Client: How does a small protein grip an exposed β-strand, where backbone groups need hydrogen bonds and greasy patches lie among charged side chains? My target is a bacterial spore germination immunoglobulin-like domain-containing protein from Chloroflexota.

Target sequence: MEFFFPEDNLVRAVPEETHIQTLNAEAYPDGRRVRVNIDITPFQKRPHIEVTLNDGEGEEVASTSFVEPMSWKLEFTMHIRGEIRNPYTLNAKLYYPDDGPSDEPRSITFEVNPPVETAE

Starting 84-residue minibinder: GLKAQPQIEYFKDGSFDIIVEIEDEEGNVEEYVLEFPAGERYRFRNFGFFIEDKEDAKEFVRWLNSLSAEEIAEVAEEVYEYLQ

Consultant: The binder's first strand pairs with the target's, I8 and Y10 making backbone hydrogen bonds to target S65 and S63, while its first helix covers target V67 and E68. All structures and binding effects here are model predictions, and experiments might show something different.

Client: What does Y10E+N65H do?

Consultant: Predicted binding is weaker, so the starting design remains the current lead. E10 keeps the backbone bond but loses tyrosine's packing along target S63 to S65. On the helix, H65 gains contact with target E68 and gives up a bond to target R46. An added carboxylate may suit this acid-rich site poorly, but either mutation could be responsible.

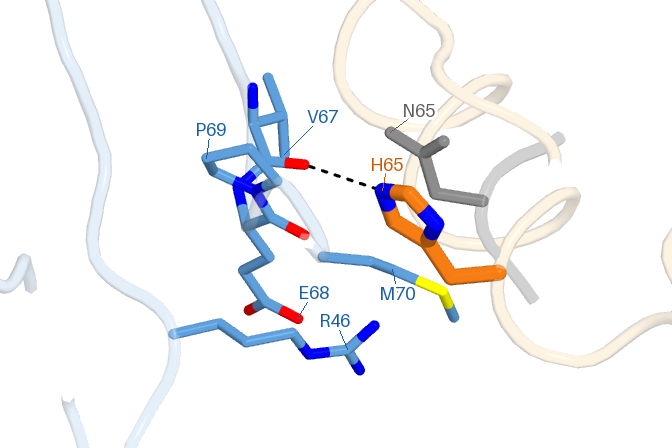
N65H near target R46 and V67 to M70, with the old side chain gray, the new one orange and target residues blue. Only one of the repeated predictions is pictured each time, with dashes for its possible hydrogen bonds; the text follows the consensus of the predictions, so the two can differ.

Client: And Y10M+S15Q?

Consultant: It outperforms the start in silico and becomes the current lead. M10 also keeps only the backbone bond, so tyrosine's packing appears dispensable. Q15, on the second strand, gains a hydrogen bond to target R81. Elsewhere, binder F11 settles against target A62, and binder K54 reaches target E50 and S65.

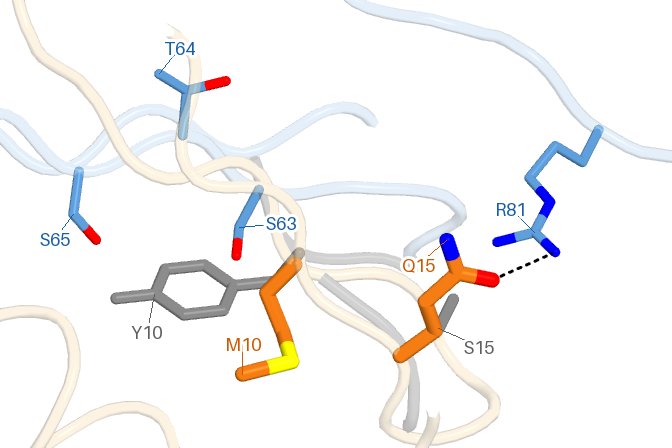
Y10M+S15Q with target S63, T64, S65 and R81.

Client: What if Q15S puts the serine back?

Consultant: Computed binding is essentially unchanged, and Q15 stays. Serine now bonds to target R81 too, while binder D13 loses its salt bridge to that arginine at no evident cost. This points to Y10M as the source of the previous gain.

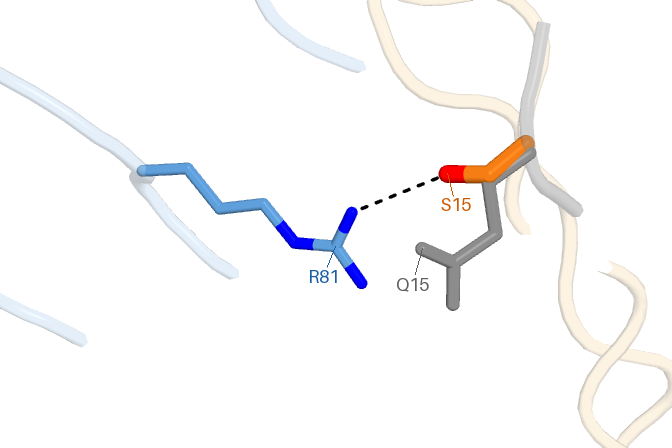
Q15S beside target R81.

Client: How does F11H+D13W fare?

Consultant: It scores far below the current lead. Binder F11 lies against target A62, H79 and R81, whereas histidine touches only the arginine. In the adjoining loop, W13 gives up the salt bridge to target R81 and finds no steady partner. Since that bridge seems expendable, I suspect the lost phenyl packing or tryptophan's bulk.

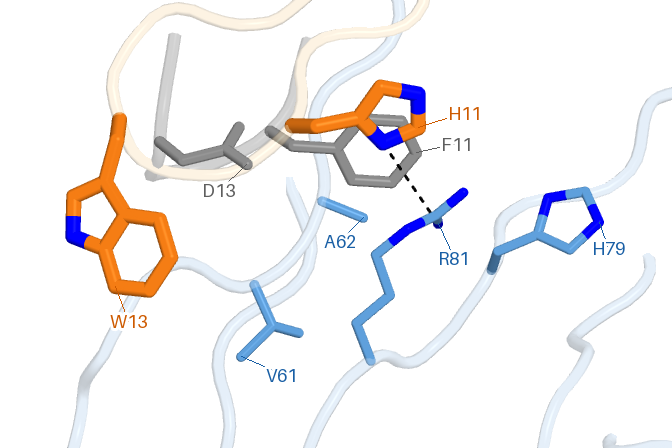
F11H+D13W with target V61, A62, H79 and R81.

Client: What about M10N+F11Q?

Consultant: Computed binding drops sharply. N10 keeps the strand pairing, but Q11 only grazes target R81, and binder E9 loses its hold on target H79. A flexible amide probably cannot replace a broad aromatic face, although the trial does not separate the two mutations.

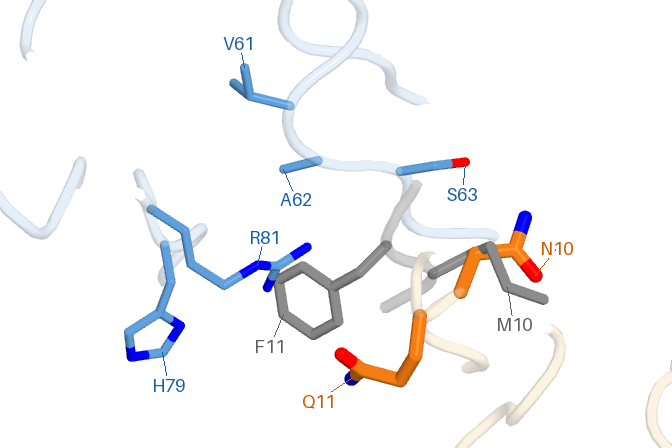
M10N+F11Q with target A62, S63, H79 and R81.

Client: And I8T+Q15W?

Consultant: The pair is predicted to impair binding greatly. T8 retains the backbone bond to target S65 but loses isoleucine's packing there. W15 rests against target R81 instead of hydrogen bonding to it. Less nonpolar cover over the paired strands could be the cost, as could the large indole.

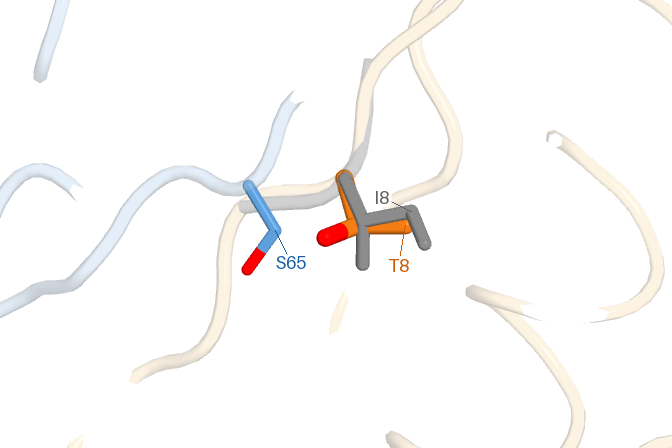
I8T beside target S65.

Client: What happens with R62K on the binder's first helix?

Consultant: Predicted binding is stronger, and K62 joins the current lead. Both side chains lie against target V67 and E68 and form a salt bridge with the glutamate. Lysine has a more compact charged group, but the contacts do not explain its advantage.

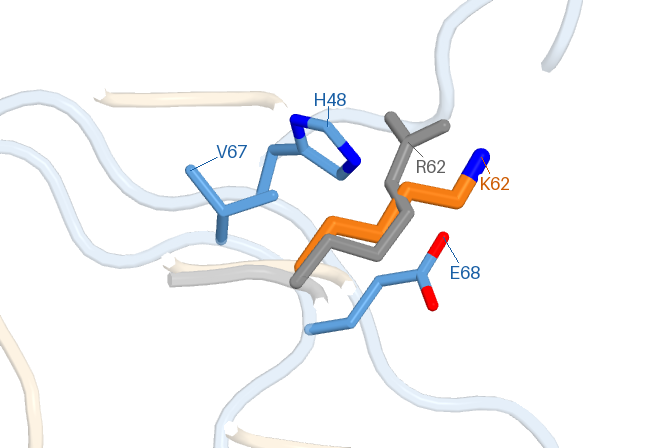
R62K with target H48, V67 and E68.

Client: How about E9P+Q15E?

Consultant: It underperforms badly in silico, and the binder adopts a different pose. Binder E9 hydrogen bonds to both the backbone and side chain of target H79, whereas proline merely rests on target R81. E15 loses glutamine's bond to that arginine, despite its complementary charge. Proline may also distort the first strand.

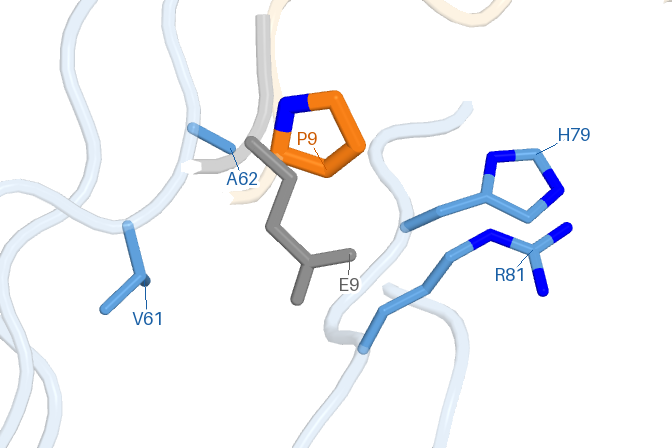
E9P with target A62, H79 and R81, the old binder laid onto the new pose.

Client: What does M10H+E21K give?

Consultant: It scores level with the current lead and is not kept. H10 makes the same backbone bond to target S63. On the second strand, E21 hardly reaches target R35 and E75, while K21 bonds to the backbone of target E75. That extra bond brings no net benefit in this pair.

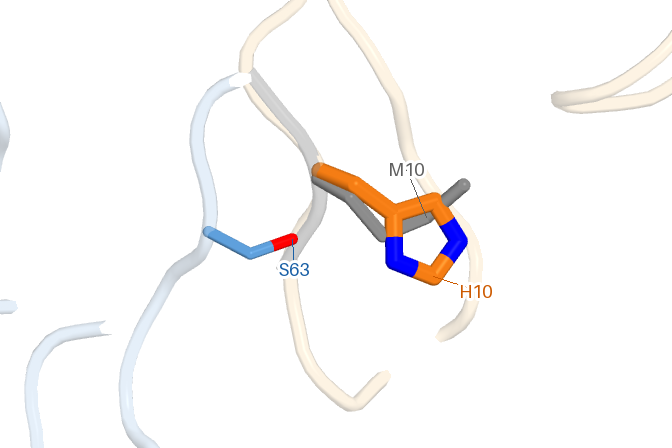
M10H beside target S63.

Client: And Q5N+E9D, which shortens each side chain by one carbon?

Consultant: Predicted binding is much weaker. N5 loses glutamine's packing on target F66 and its bond to the backbone of target E75. D9 bonds to target T64 instead of H79, and binder F11 slips off target A62 and H79. The functional groups are the same, so reach seems to matter at one or both positions.

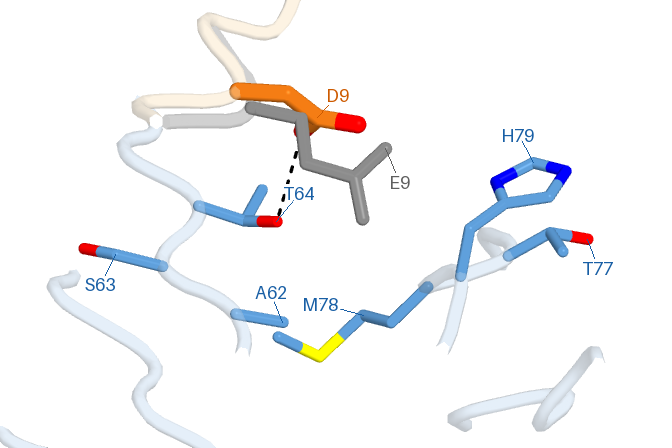
E9D with target A62 to T64 and T77 to H79.

Client: What comes of I8P+F11L?

Consultant: It scores far below the current lead. No reliable pose emerges, so the new contacts are unknown. Proline lacks the amide hydrogen used in strand pairing, which could break the link to target S65. Leucine also lacks the flat ring that binder F11 lays against target A62, H79 and R81.

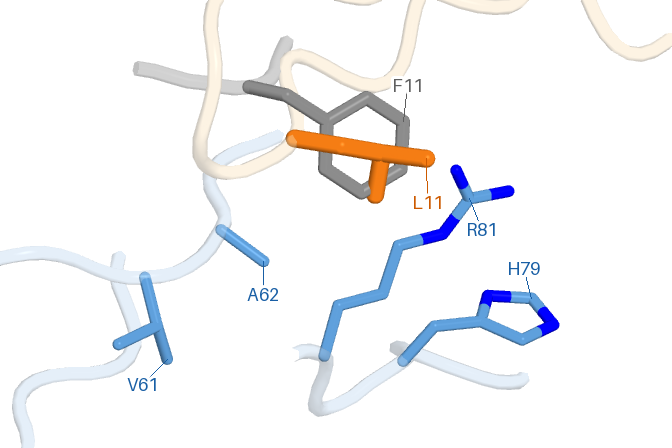
F11L with target V61, A62, H79 and R81.

Client: And M10Q alone?

Consultant: Computed binding holds steady, and M10 stays. Glutamine preserves the backbone bond to target S63, as methionine and histidine do. The position evidently does not require a hydrophobic side chain.

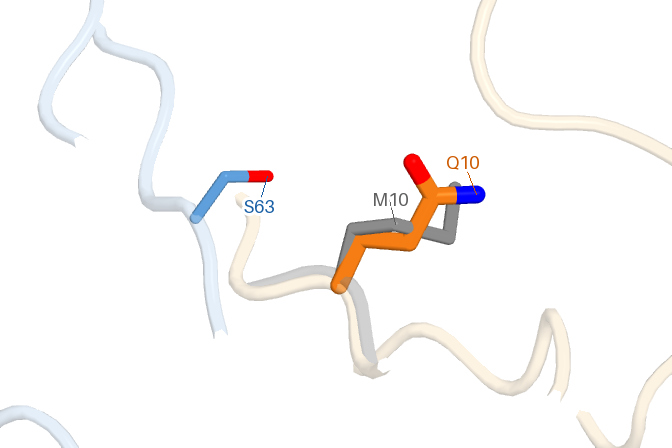
M10Q beside target S63.

Client: What is the effect of P6F+I8H?

Consultant: Computed binding goes down steeply, and the pose shifts. F6 takes over the backbone bond to target S65, while H8 pairs with target S63, so the strand has slid by two residues. Binder F11 leaves target A62 and H79, and binder K12 ends up near the like charge of target R85. Although P6 scarcely touches the target, it may help set the strand's register.

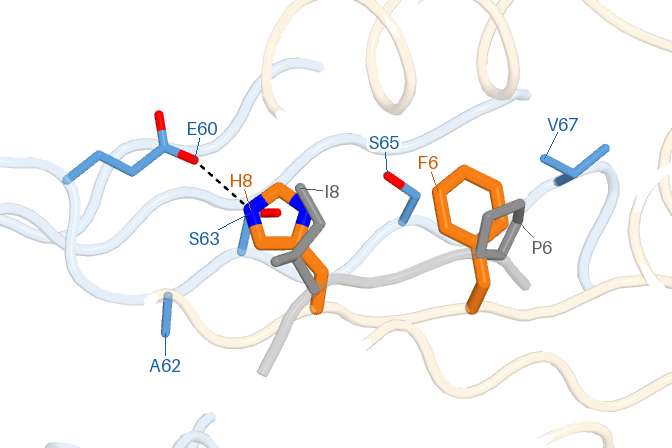
P6F+I8H with target S63, S65 and V67, the old binder laid onto the new pose.

Client: What about V61L+I72M in the binder's helices?

Consultant: The pair underperforms by a wide margin in silico. L61 still touches target V67, and position 72, on the second helix, goes from brushing target M70 to no steady contact. Binder Q5 and N65 lose their bonds to target E75 and R46, respectively. Perhaps the larger leucine displaces the helix, though M72 could also disturb the fold.

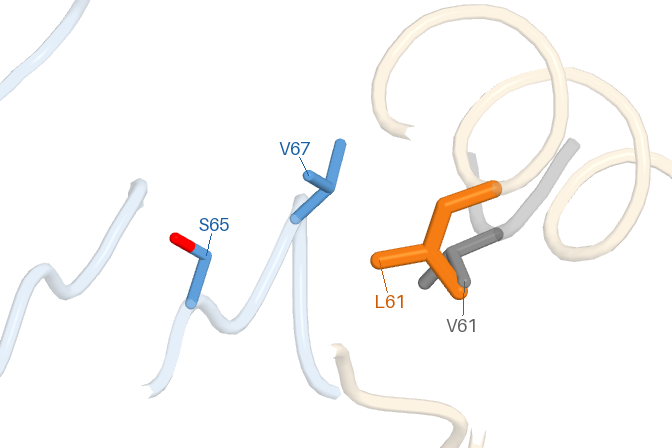
Binder V61L with target S65 and V67.

Client: How does M10I compare?

Consultant: It is predicted to impair binding severely. The backbone bond to target S63 survives, but binder K54 loses its salt bridge to target E50. Unlike methionine, glutamine and histidine, isoleucine branches at the β-carbon, so crowding close to the backbone is a plausible cause.

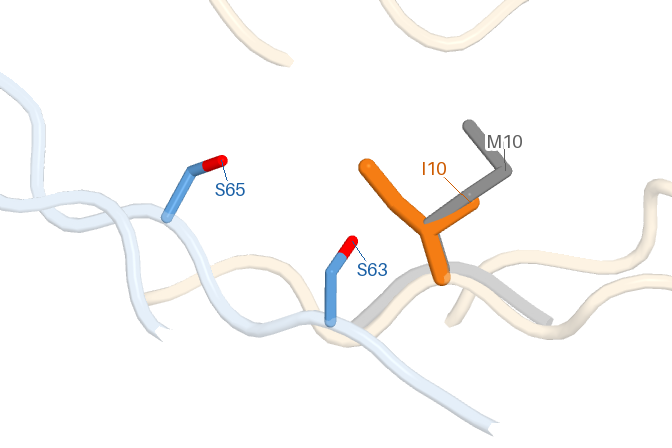
M10I with target S63 and S65.

Client: And E21R?

Consultant: Predicted binding is about the same, so the current lead stands. R21 only skims target E75, without forming a salt bridge. Binder Q5 and Q7 pick up packing on target L74 and F76, to no clear effect.

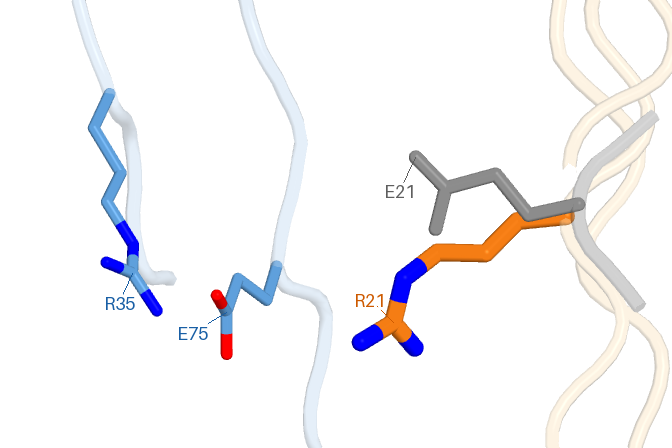
E21R with target R35 and E75.

Client: What does Q7A+I8Y do?

Consultant: It scores far below the current lead. A7 keeps contact with target F66 but loses target T64. Y8 still pairs with target S65 and lies against it, yet binder K58 loses both its salt bridge to target E50 and its packing on target V67. The bulky ring may crowd that lysine, though alanine's share is unknown.

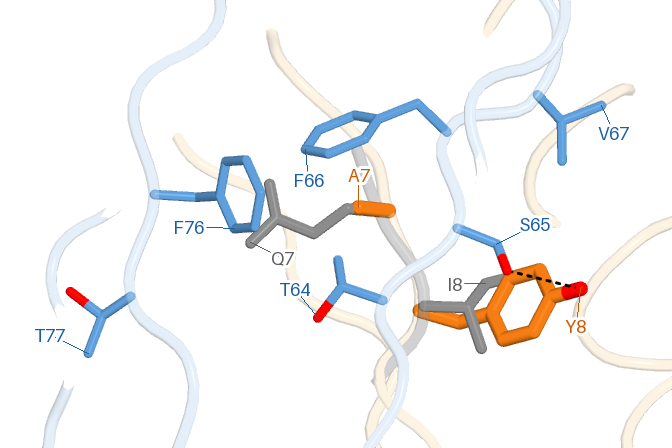
Q7A+I8Y with target T64 to V67, F76 and T77.

Client: And Q7S+E21R?

Consultant: Computed binding goes up, and both mutations enter the current lead. S7 keeps contact with target F66 while releasing target T64, and R21 now forms a salt bridge with target E75. Since E21R alone is neutral, serine either helps directly or makes room for the arginine to reach its partner.

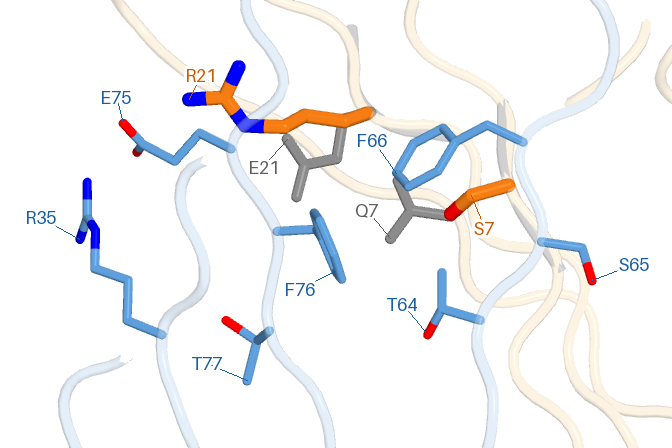
Q7S+E21R with target R35, T64, F66 and E75.

Client: What happens with E9N?

Consultant: Predicted binding is far weaker. Glutamate lies along target M78 and H79 and hydrogen bonds to the histidine. Asparagine turns to target T64, and binder F11 loses target A62 and H79. Aspartate shows the same pattern despite keeping the charge, which suggests that glutamate's length matters.

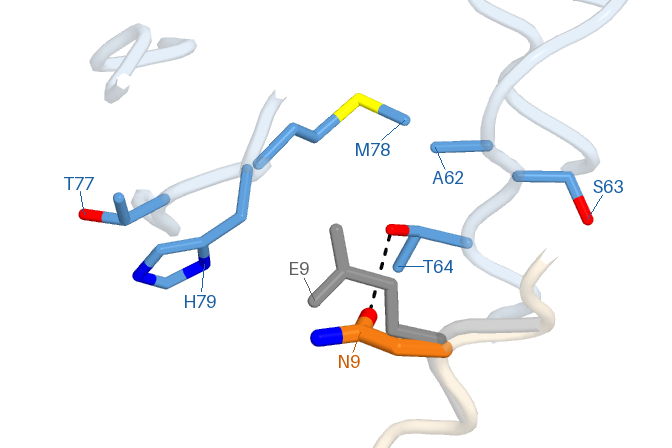
E9N with target T64, M78 and H79.

Client: Which design is best overall?

Consultant: The one carrying Q7S+Y10M+S15Q+E21R+R62K, which scores far above the start and has a confidently predicted interface.

Its sequence: GLKAQPSIEMFKDGQFDIIVRIEDEEGNVEEYVLEFPAGERYRFRNFGFFIEDKEDAKEFVKWLNSLSAEEIAEVAEEVYEYLQ

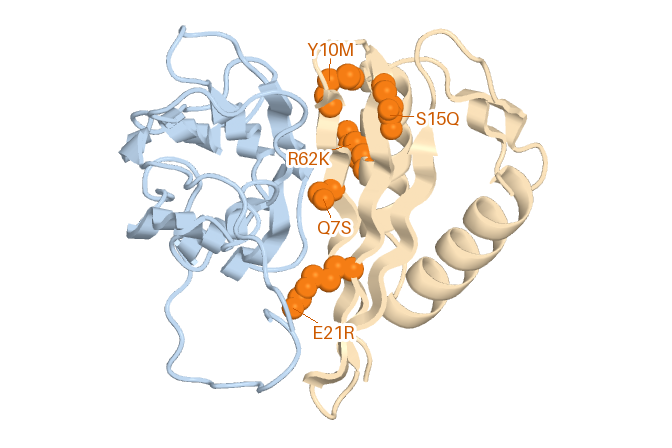
The final complex, with the target pale blue, the binder pale orange and side chains that differ from the start as orange spheres.

Client: So what does this target want from a binder?

Consultant: The predictions favor a strand held in register, with binder positions 8 and 10 paired to target S65 and S63. Along it, they favor isoleucine at 8, glutamate at 9 to reach target H79, and phenylalanine at 11 against target A62, H79 and R81. Position 10 accepts methionine, glutamine or histidine. Glutamine at 5 and serine at 7 meet target F66, with arginine at 21 bridging to target E75. On the helix, the preferred pattern is valine at 61 against target V67, with lysines at 54 and 58 facing target E50 and at 62 facing target E68.

The predictions argue most directly against asparagine at 9 and isoleucine at 10. They also disfavor prolines at 8 or 9, replacing P6, I8 or F11, shortening Q5 and enlarging binder V61, though those warnings come from paired mutations and are less certain.